# Redesigning a nanobody against trimethylguanosine synthase

The target, trimethylguanosine synthase: MATPEKKSIVIDAFAGAGGNAIAFAQSTKWKRVYAIEKDPAILECAKHNAKIYGVEDKITWFQGDCFDILKNQLKDLAPYSVIFASPPWGGPGYRSNSVFNLSNMEPYSIETLYSEFSAFTTDMALFLPRTSDLRQLAALAKNGSKVMVMHYCMDGASKALCAYYGDLKFE

The starting nanobody, numbered sequentially rather than by an antibody scheme: DVQLVESGGGVVQPGGSLRLSCVASGYTSDLFMMGWYRQAPGKEREKVAHIYTDGIAIYADSAKGRFTISRDESKNTVYLQMNSLRPEDTAAYYCRAQDSITGKDYWGQGTLVTVSS

Predicted structure:
């Protein structure tokens, strides 16, 4: 993931057990990883995993709601930060071969996620179902903004996609 | 329990310099932000500078160009280098630290800076 030169922080808004935060911390691209998880038991697992991979000193953990933390603790860091989000997708509907309506994501629709994150920064990457409605993704990029969509593939088959907004580019 | 101890305050003439220090102890999780605030008599406490674990420093307009915040390699000590001091910089200066996990703020007891002839 390529970023504007001034942006040295990646925020993992839905850190879970730490998989993406650890991958970001293993990269030489990021000066600091800020990882947010609201479930304290899952957060403890993520911290343990980061210790196993030897990257605990590159990750700062936050316990809480990512929207609140972005508006409060991290507010002043927005000019230096990009958001990565692997949100929950909701029920099994995303697993079908039909186009998935991103407004049906639970607990947060794509519109809610984009609105909340773009108030902090428009430089965001969203990890979404492989069948995501690309028209919905394009519609979020208003007023000449661009979105880049890259499919994550394994064995020649798409498994997921990542939508890049703002000045973010796939590398 | 986190404790913050400030030092380096004193009396200085206009145009002079002071360096404030704040030492943190007793923390069990990451203090992702440390910073300086000040309060003049009869005024509200105001931000002077913040520094984050990645070394990014954010300054109030009144401090830009004259003050420099820094943090030592251990990250348990923060400094405020104050240059070109003016009488309006006279205040009690307080260290602040914020714990990322709990979101809790910690404050020192303050160190007095007096700028006068």
């Amino acid at each position: 993931m390529a970023t504007p030169e001034k942006k040295s922080i990646v925020i993992d808004a839905f850190a879970g057990a730490g998989g993406n935060a650890i991958a970001f911390a293993q990269s030489t691209k990021w000066k600091r990883v800020y990882a947010i998880e609201k479930d304290p038991a899952i957060l403890e697992c993520a911290k343990h995993n980061a210790k196993i991979y030897g990257v605990e000193d590159k990750i700062t953990w936050f316990q809480g709601d990512c929207f609140d933390i972005l508006k409060n603790q991290l507010k002043d860091l927005a000019p230096y930060s990009v958001i990565f989000a692997s949100p929950p997708w909701g029920g099994p509907g995303y697993r079908s071969n039909s186009v998935f309506n991103l407004s049906n994501m639970e607990p947060y629709s794509i519109e809610t996620l984009y609105s909340e994150f773009s108030a902090f920064t428009t430089d965001m990457a969203l990890f979404l179902p492989r069948t995501s409605d690309l028209r919905q993704l394009a519609a979020l990029a208003k007023n000449g903004s661009k979105v880049m969509v890259m499919h994550y593939c394994m064995d020649g088959a798409s498994k997921a996609l990542c939508a890049y907004y703002g000045d973010l580019k796939f590398e | 329990d986190v404790q913050l101890v400030e030092s380096g305050g004193g009396v200085v003439q206009p145009g002079g310099s002071l360096r404030l220090s704040c030492v943190a102890s007793g923390y069990t999780s990451d203090l992702f932000m440390m910073g300086w605030y000040r309060q003049a008599p009869g005024k509200e406490r105001e931000k002077v500078a913040h520094i984050y674990t990645d070394g990014i420093a954010i300054y109030a307009d009144s401090a830009k160009g004259r003050f420099t915040i820094s943090r030592d390699e251990s990250k348990n000590t923060v400094y405020l280098q104050m240059n070109s001091l003016r009488p309006e910089d006279t205040a009690a200066y307080y260290c602040r630290a914020q714990d990322s996990i709990t979101g809790k703020d910690y404050w020192g007891q303050g160190t007095l800076v007096t700028v006068s002839s």

All structures and effects on binding described here are computed predictions, and none has been tested by experiment.

## 1. Y52->E/D54->N

The first mutant changed two residues in the binder's CDR2 loop. Y52 rested against target L77, while D54 lay against target K31 and R32, with a backbone hydrogen bond to K31.

The predicted effect was strongly negative, and no reliable bound arrangement emerged. Putting a charge beside a leucine may have been costly, though the two changes could not be separated.

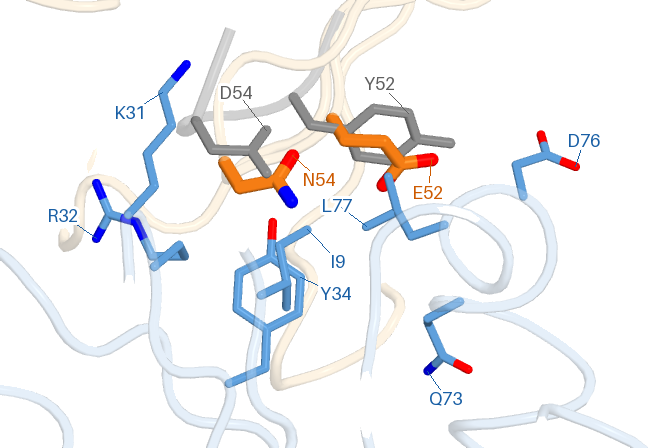
Y52->E/D54->N overlaid on the earlier pose, with old side chains in gray, new ones in orange and target residues, including K31, R32 and L77, in blue. Only one of the repeated predictions is pictured each time, with dashes for its possible hydrogen bonds; the discussion ignores those that don't recur across predictions.

## 2. D30->L/Y52->E/S100->P

Here Y52->E came with changes in the other loops. D30 in CDR1 grazed target T60, and S100 in CDR3 touched target F62 and hydrogen-bonded to the backbone of target W61.

The result was a large predicted loss, again with an uncertain binding position. Besides the charge at position 52, proline may have hurt by removing serine's hydroxyl and constraining the loop.

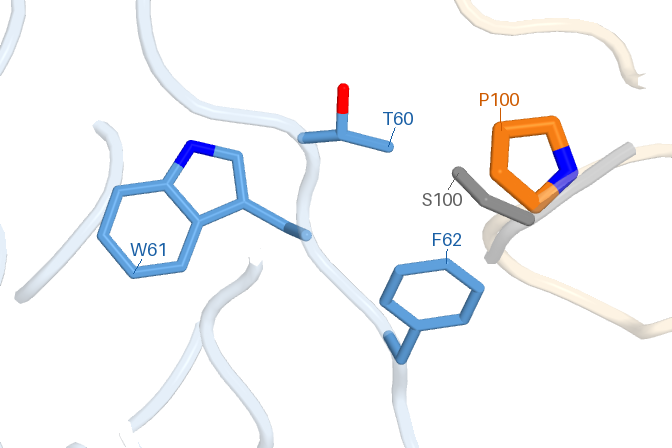
S100->P overlaid on the earlier pose, beside target T60, W61 and F62.

## 3. D54->W

Binder D54, next to target K31 and R32, became tryptophan.

This mutant underperformed in silico. The ring touched both residues and reached target I9, but the backbone hydrogen bond disappeared. Tryptophan may have been too bulky to sit comfortably there.

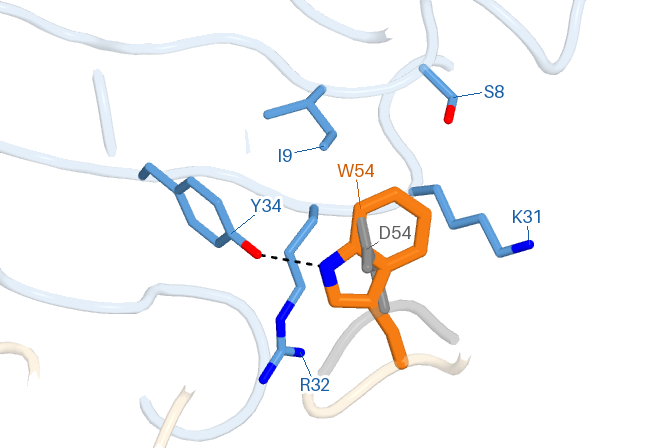
D54->W near target I9, K31 and R32.

## 4. D54->A

The same aspartate beside target K31 and R32 was cut back to alanine.

A large predicted gain made this the working design. A54 nestled against target I9 and R32 and formed a backbone hydrogen bond with target Y34. Its neighbors adjusted too: binder D30 gained a salt bridge to target R32, binder T53 met that arginine and hydrogen-bonded to target Y34, and binder I56 left target I9. A small nonpolar side chain probably let the loop settle better against the target's strands.

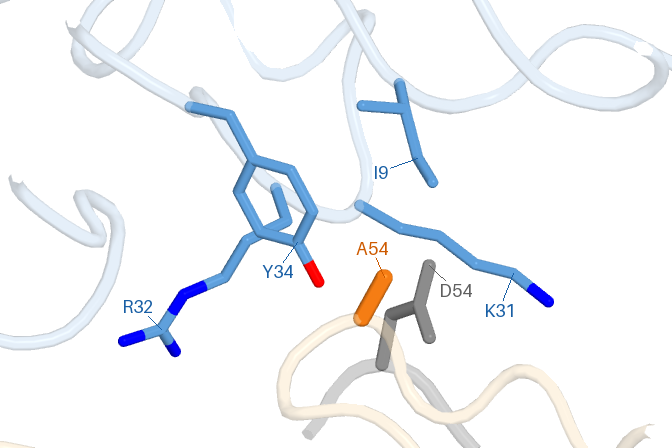
D54->A among target I9, K31, R32 and Y34.

## 5. T53->Y

In the working design, T53 leaned on target R32 and hydrogen-bonded to target Y34 and T60. Tyrosine took its place.

The change was predicted to be very damaging. Y53 still touched R32 but made neither hydrogen bond, and the binder's D30 salt bridge and A54 backbone bond also vanished. New contacts from binder H50 to target D76 and binder I56 to target I9 did not compensate. Tyrosine's hydroxyl likely sat too far out to replace threonine's.

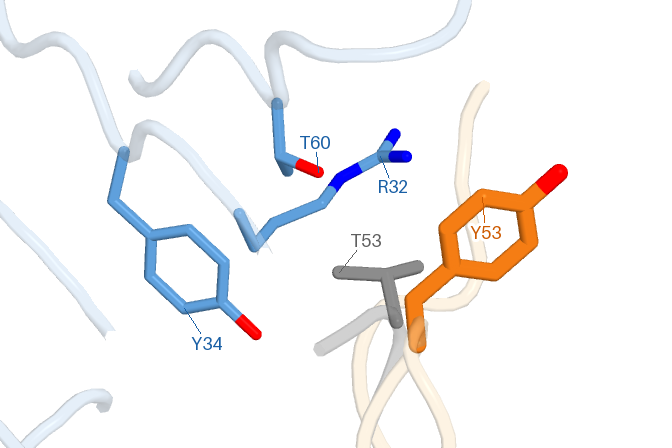
T53->Y beside target R32, Y34 and T60.

## 6. D30->L/F32->H

Both changes fell in CDR1, where D30 paired with target R32, and F32 lay against target F62 and Q73.

The mutant underperformed badly in silico. L30 only brushed target T60, while H32 kept phenylalanine's partners. Binder H50 gained a hydrogen bond to target D76, but binder T53 and A54 lost their respective links to target R32 and Y34. Leaving the arginine without an acidic partner could explain the loss, as could the more polar ring.

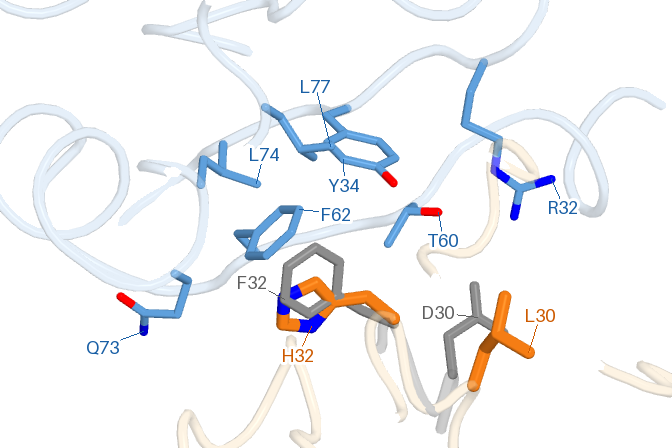
D30->L/F32->H with target R32, T60, F62 and Q73.

## 7. T53->V/I101->Y/G103->T

Valine removed the hydroxyl that binder T53 offered to target Y34 and T60. In CDR3, I101 had touched target W61, and G103 had skimmed target Q73.

The predicted loss was large. Y101 reached target L43 and K47, hydrogen-bonded to target E44 and paired backbones with W61, while T103 made only faint contact. However, V53 made neither of threonine's hydrogen bonds, and binder A54 lost target I9 and Y34. The disruption in CDR2 may have outweighed anything CDR3 added.

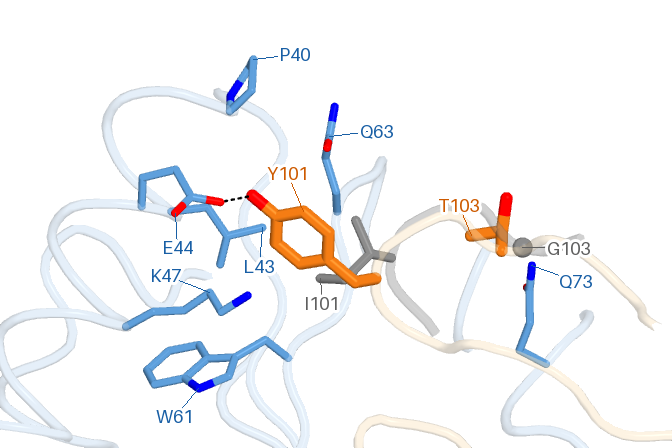
I101->Y/G103->T near target L43, E44, K47, W61 and Q73.

## 8. S29->P/F32->Y/T53->N

Binder S29 had no consistent partner, F32 sat against target F62 and Q73, and T53 engaged target R32, Y34 and T60.

The predicted effect was positive, and all three changes entered the working design. Y32 added a hydrogen bond to the backbone of target Q73, N53 preserved threonine's contacts, and P29 stayed off the interface. Binder A54 lost its backbone bond to target Y34. Asparagine appeared to suit its polar site, but this mutant alone could not assign credit.

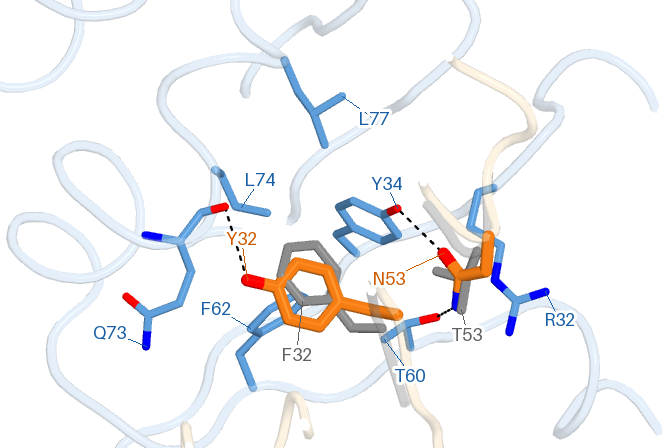
F32->Y/T53->N with target R32, Y34, T60, F62 and Q73.

## 9. Y32->E/G103->R

Charged residues replaced binder Y32, which contacted target F62 and Q73, and binder G103, at the fringe of Q73.

The pair was predicted to be damaging. R103 formed a salt bridge with target D68 and a hydrogen bond with Q73, and binder D30 paired with target K47. But E32 turned to target Y34 and T60, binder N53 lost its hydrogen bonds to them, and binder K75 approached the like-charged target R32. Glutamate seemingly gave up aromatic packing only to compete with CDR2.

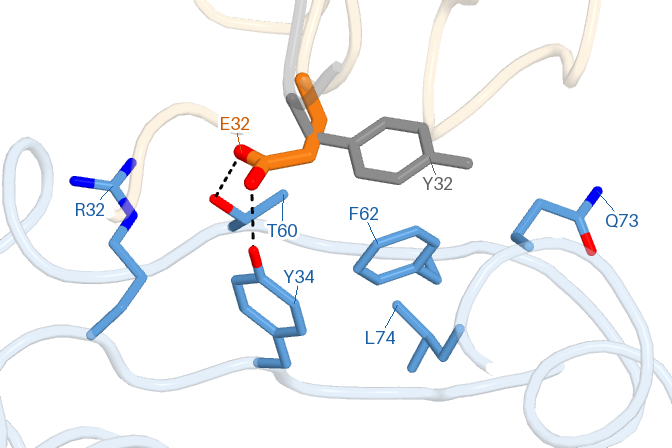
Y32->E among target Y34, T60, F62 and Q73.

## 10. Y32->F/Y52->K/N53->S

This mutant removed the Y32 hydroxyl that bonded to target Q73, replaced Y52 beside target L77, and shortened N53 at target Y34 and T60.

It fell far below the working design in silico and could not be placed reliably on the target. That left no contacts to interpret, although a charge at position 52 was again a suspect.

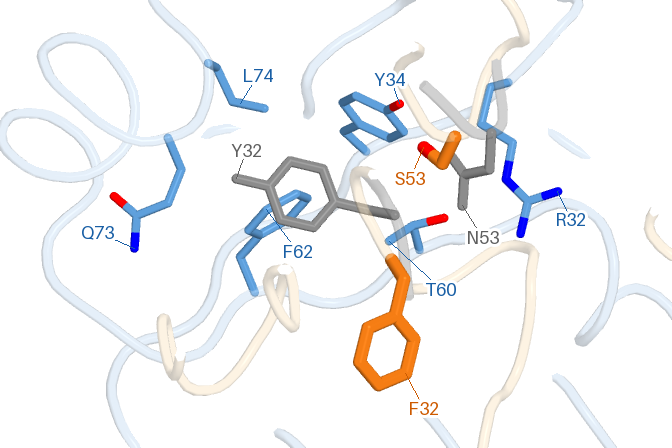
Y32->F/N53->S overlaid on the earlier pose, near target Y34, T60, F62 and Q73.

## 11. Y52->R/I58->M

Both binder residues faced a helical patch, Y52 at target L77 and I58 at target D76 and Y80.

The predicted effect was strongly negative, with no dependable binding mode. Glutamate, lysine and arginine at position 52 had now all accompanied this result. None was tested alone, but the pattern suggested that target L77 needs an uncharged, hydrophobic partner.

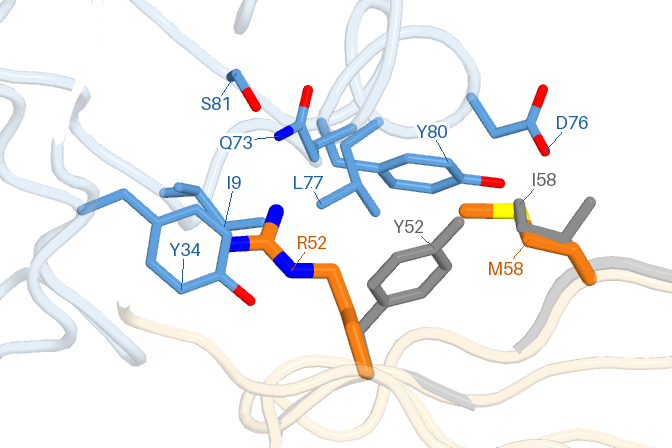
Y52->R/I58->M overlaid on the earlier pose, beside target D76, L77 and Y80.

## 12. Y32->F

Binder Y32, which touched target F62 and bonded to the backbone of target Q73, reverted to phenylalanine.

The change was predicted to be tolerated, with about the same performance, and the working design kept tyrosine. F32 lost the hydrogen bond but contacted target Y34, F62, Q73, L74 and L77, while binder I101 paired backbones with target Q63. The ring apparently mattered more than its hydroxyl.

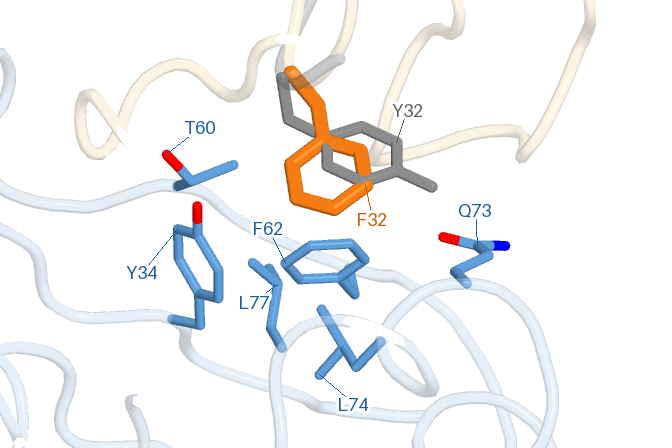
Y32->F among target Y34, F62, Q73, L74 and L77.

## 13. P29->S/Y32->F/D99->S

The same reversion beside target F62 and Q73 was combined with changes at binder P29 and D99, neither in regular contact with the target.

The predicted effect was neutral, so the working design stood. F32 kept both neighbors, neither serine engaged the target, and binder I56 regained target I9. Since two of mutant 8's changes were undone without evident cost, T53->N was the likeliest source of that earlier gain.

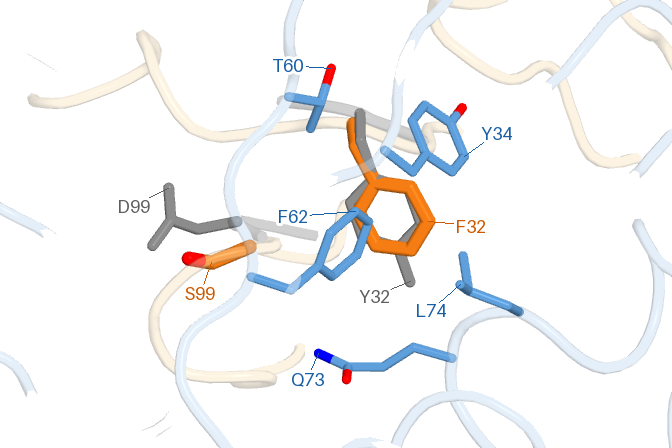
Y32->F/D99->S with target Y34, F62 and Q73.

## 14. Y32->Q/N53->Y

Glutamine replaced the binder's ring at target F62 and Q73, and tyrosine replaced the asparagine bonded to target Y34 and T60.

A large predicted loss followed. Q32 retained only target F62 and Y53 only target R32, which binder A54 no longer touched. Binder I56 picked up target I9. Reduced packing at position 32 and missing hydrogen bonds at 53 could both have contributed, the latter echoing mutant 5.

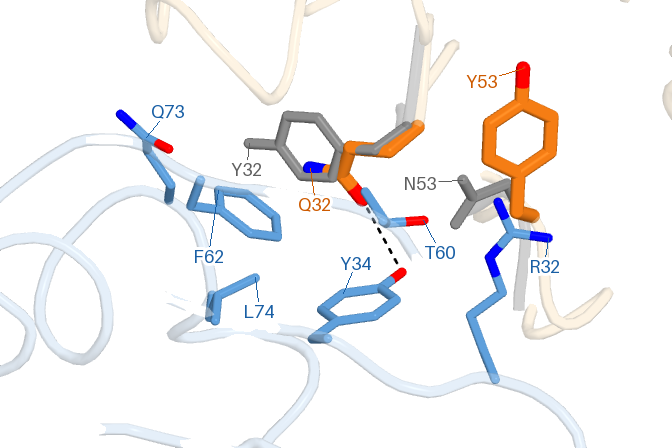
Y32->Q/N53->Y near target R32, Y34, T60, F62 and Q73.

## 15. D30->H/N53->D

Binder D30 held the salt bridge to target R32 and a hydrogen bond to target T60. N53 touched the same arginine and bonded to target Y34 and T60.

The combination was predicted to be advantageous and became the working design. D53 kept both hydrogen bonds and took over the salt bridge, leaving H30 in glancing contact with target K47. Binder S100 also paired backbones with target Q63. Aspartate plausibly helped by supplying charge and hydrogen bonds from one short side chain, though its effect was not isolated.

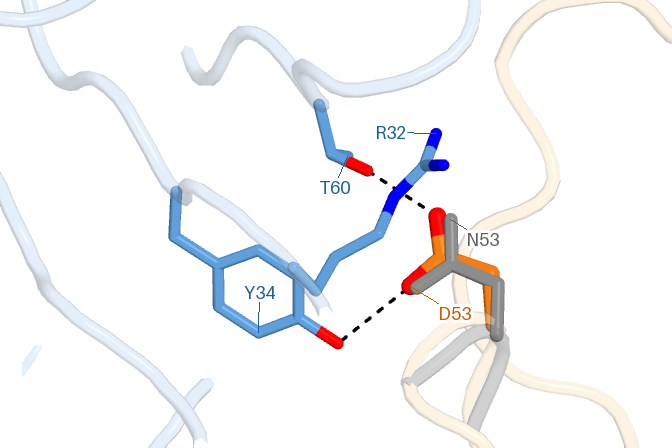
N53->D beside target R32, Y34 and T60.

## 16. D53->E/I56->F

Two CDR2 side chains grew: D53, which engaged target R32, Y34 and T60, and I56, which lay across target L77 and Y80.

The mutant underperformed in silico. E53 kept the salt bridge and the T60 bond but lost Y34. F56 traded L77 for target I9 and K31, and binder A54 lost its I9 contact. The larger residues may have overshot sites that the shorter ones fitted.

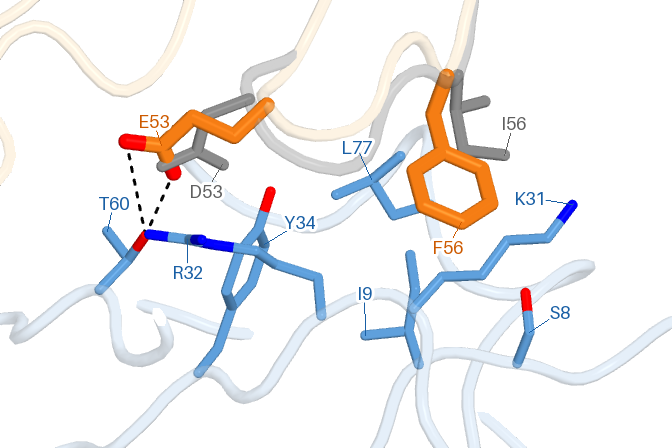
D53->E/I56->F with target I9, K31, R32, Y34, T60 and L77.

## 17. D53->G/A54->S/S100->T

This mutant removed the D53 side chain from target R32, Y34 and T60, added a hydroxyl to A54 beside target I9, and branched S100 along target W61, F62 and Q63.

It was predicted to be very damaging, and its position on the target was unresolved. Losing aspartate's polar network was a plausible cause, but either of the other changes could have contributed.

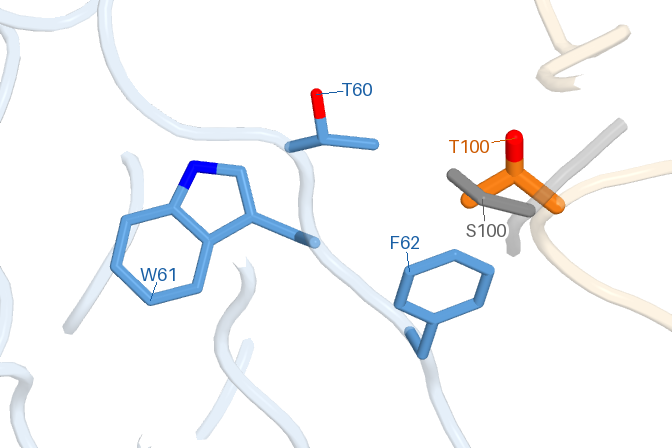
S100->T beside target T60, W61 and F62.

## What the predictions favor

The best design was mutant 15, a large predicted gain over the start, with a confidently modeled interface. It carried S29->P/D30->H/F32->Y/T53->D/D54->A.

Its sequence: DVQLVESGGGVVQPGGSLRLSCVASGYTPHLYMMGWYRQAPGKEREKVAHIYDAGIAIYADSAKGRFTISRDESKNTVYLQMNSLRPEDTAAYYCRAQDSITGKDYWGQGTLVTVSS

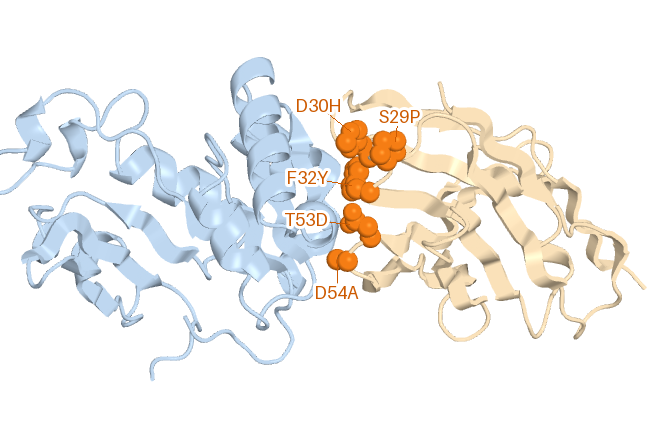
The whole final complex, with the target in pale blue, the binder in pale orange and side chains that differ from the start as orange spheres.

The predictions favor a closely fitted CDR2. Binder position 54 should be small and nonpolar against target I9 and R32, and alanine there was the only change to give a predicted gain by itself. Position 53 suits a short polar residue that hydrogen-bonds to both target Y34 and T60, with aspartate also pairing with target R32. Binder Y52, I56 and I58 provide a hydrophobic face for the helical patch at target D76, L77 and Y80, where the binder's framework K47 adds a salt bridge to D76.

Elsewhere, the models favor either phenylalanine or tyrosine at binder position 32, against target F62 and Q73. Binder S100 and I101 hold the target strand from W61 to Q63, although their replacements were only tried alongside other changes.

The predictions argue against a charge at binder position 52, bulk at 53 or 54, loss of hydrogen bonding at 53, and more polar substitutes for the ring at 32. Extra contacts at the edge of the interface did not pay off in mutants that also disturbed the network around target R32, Y34 and T60.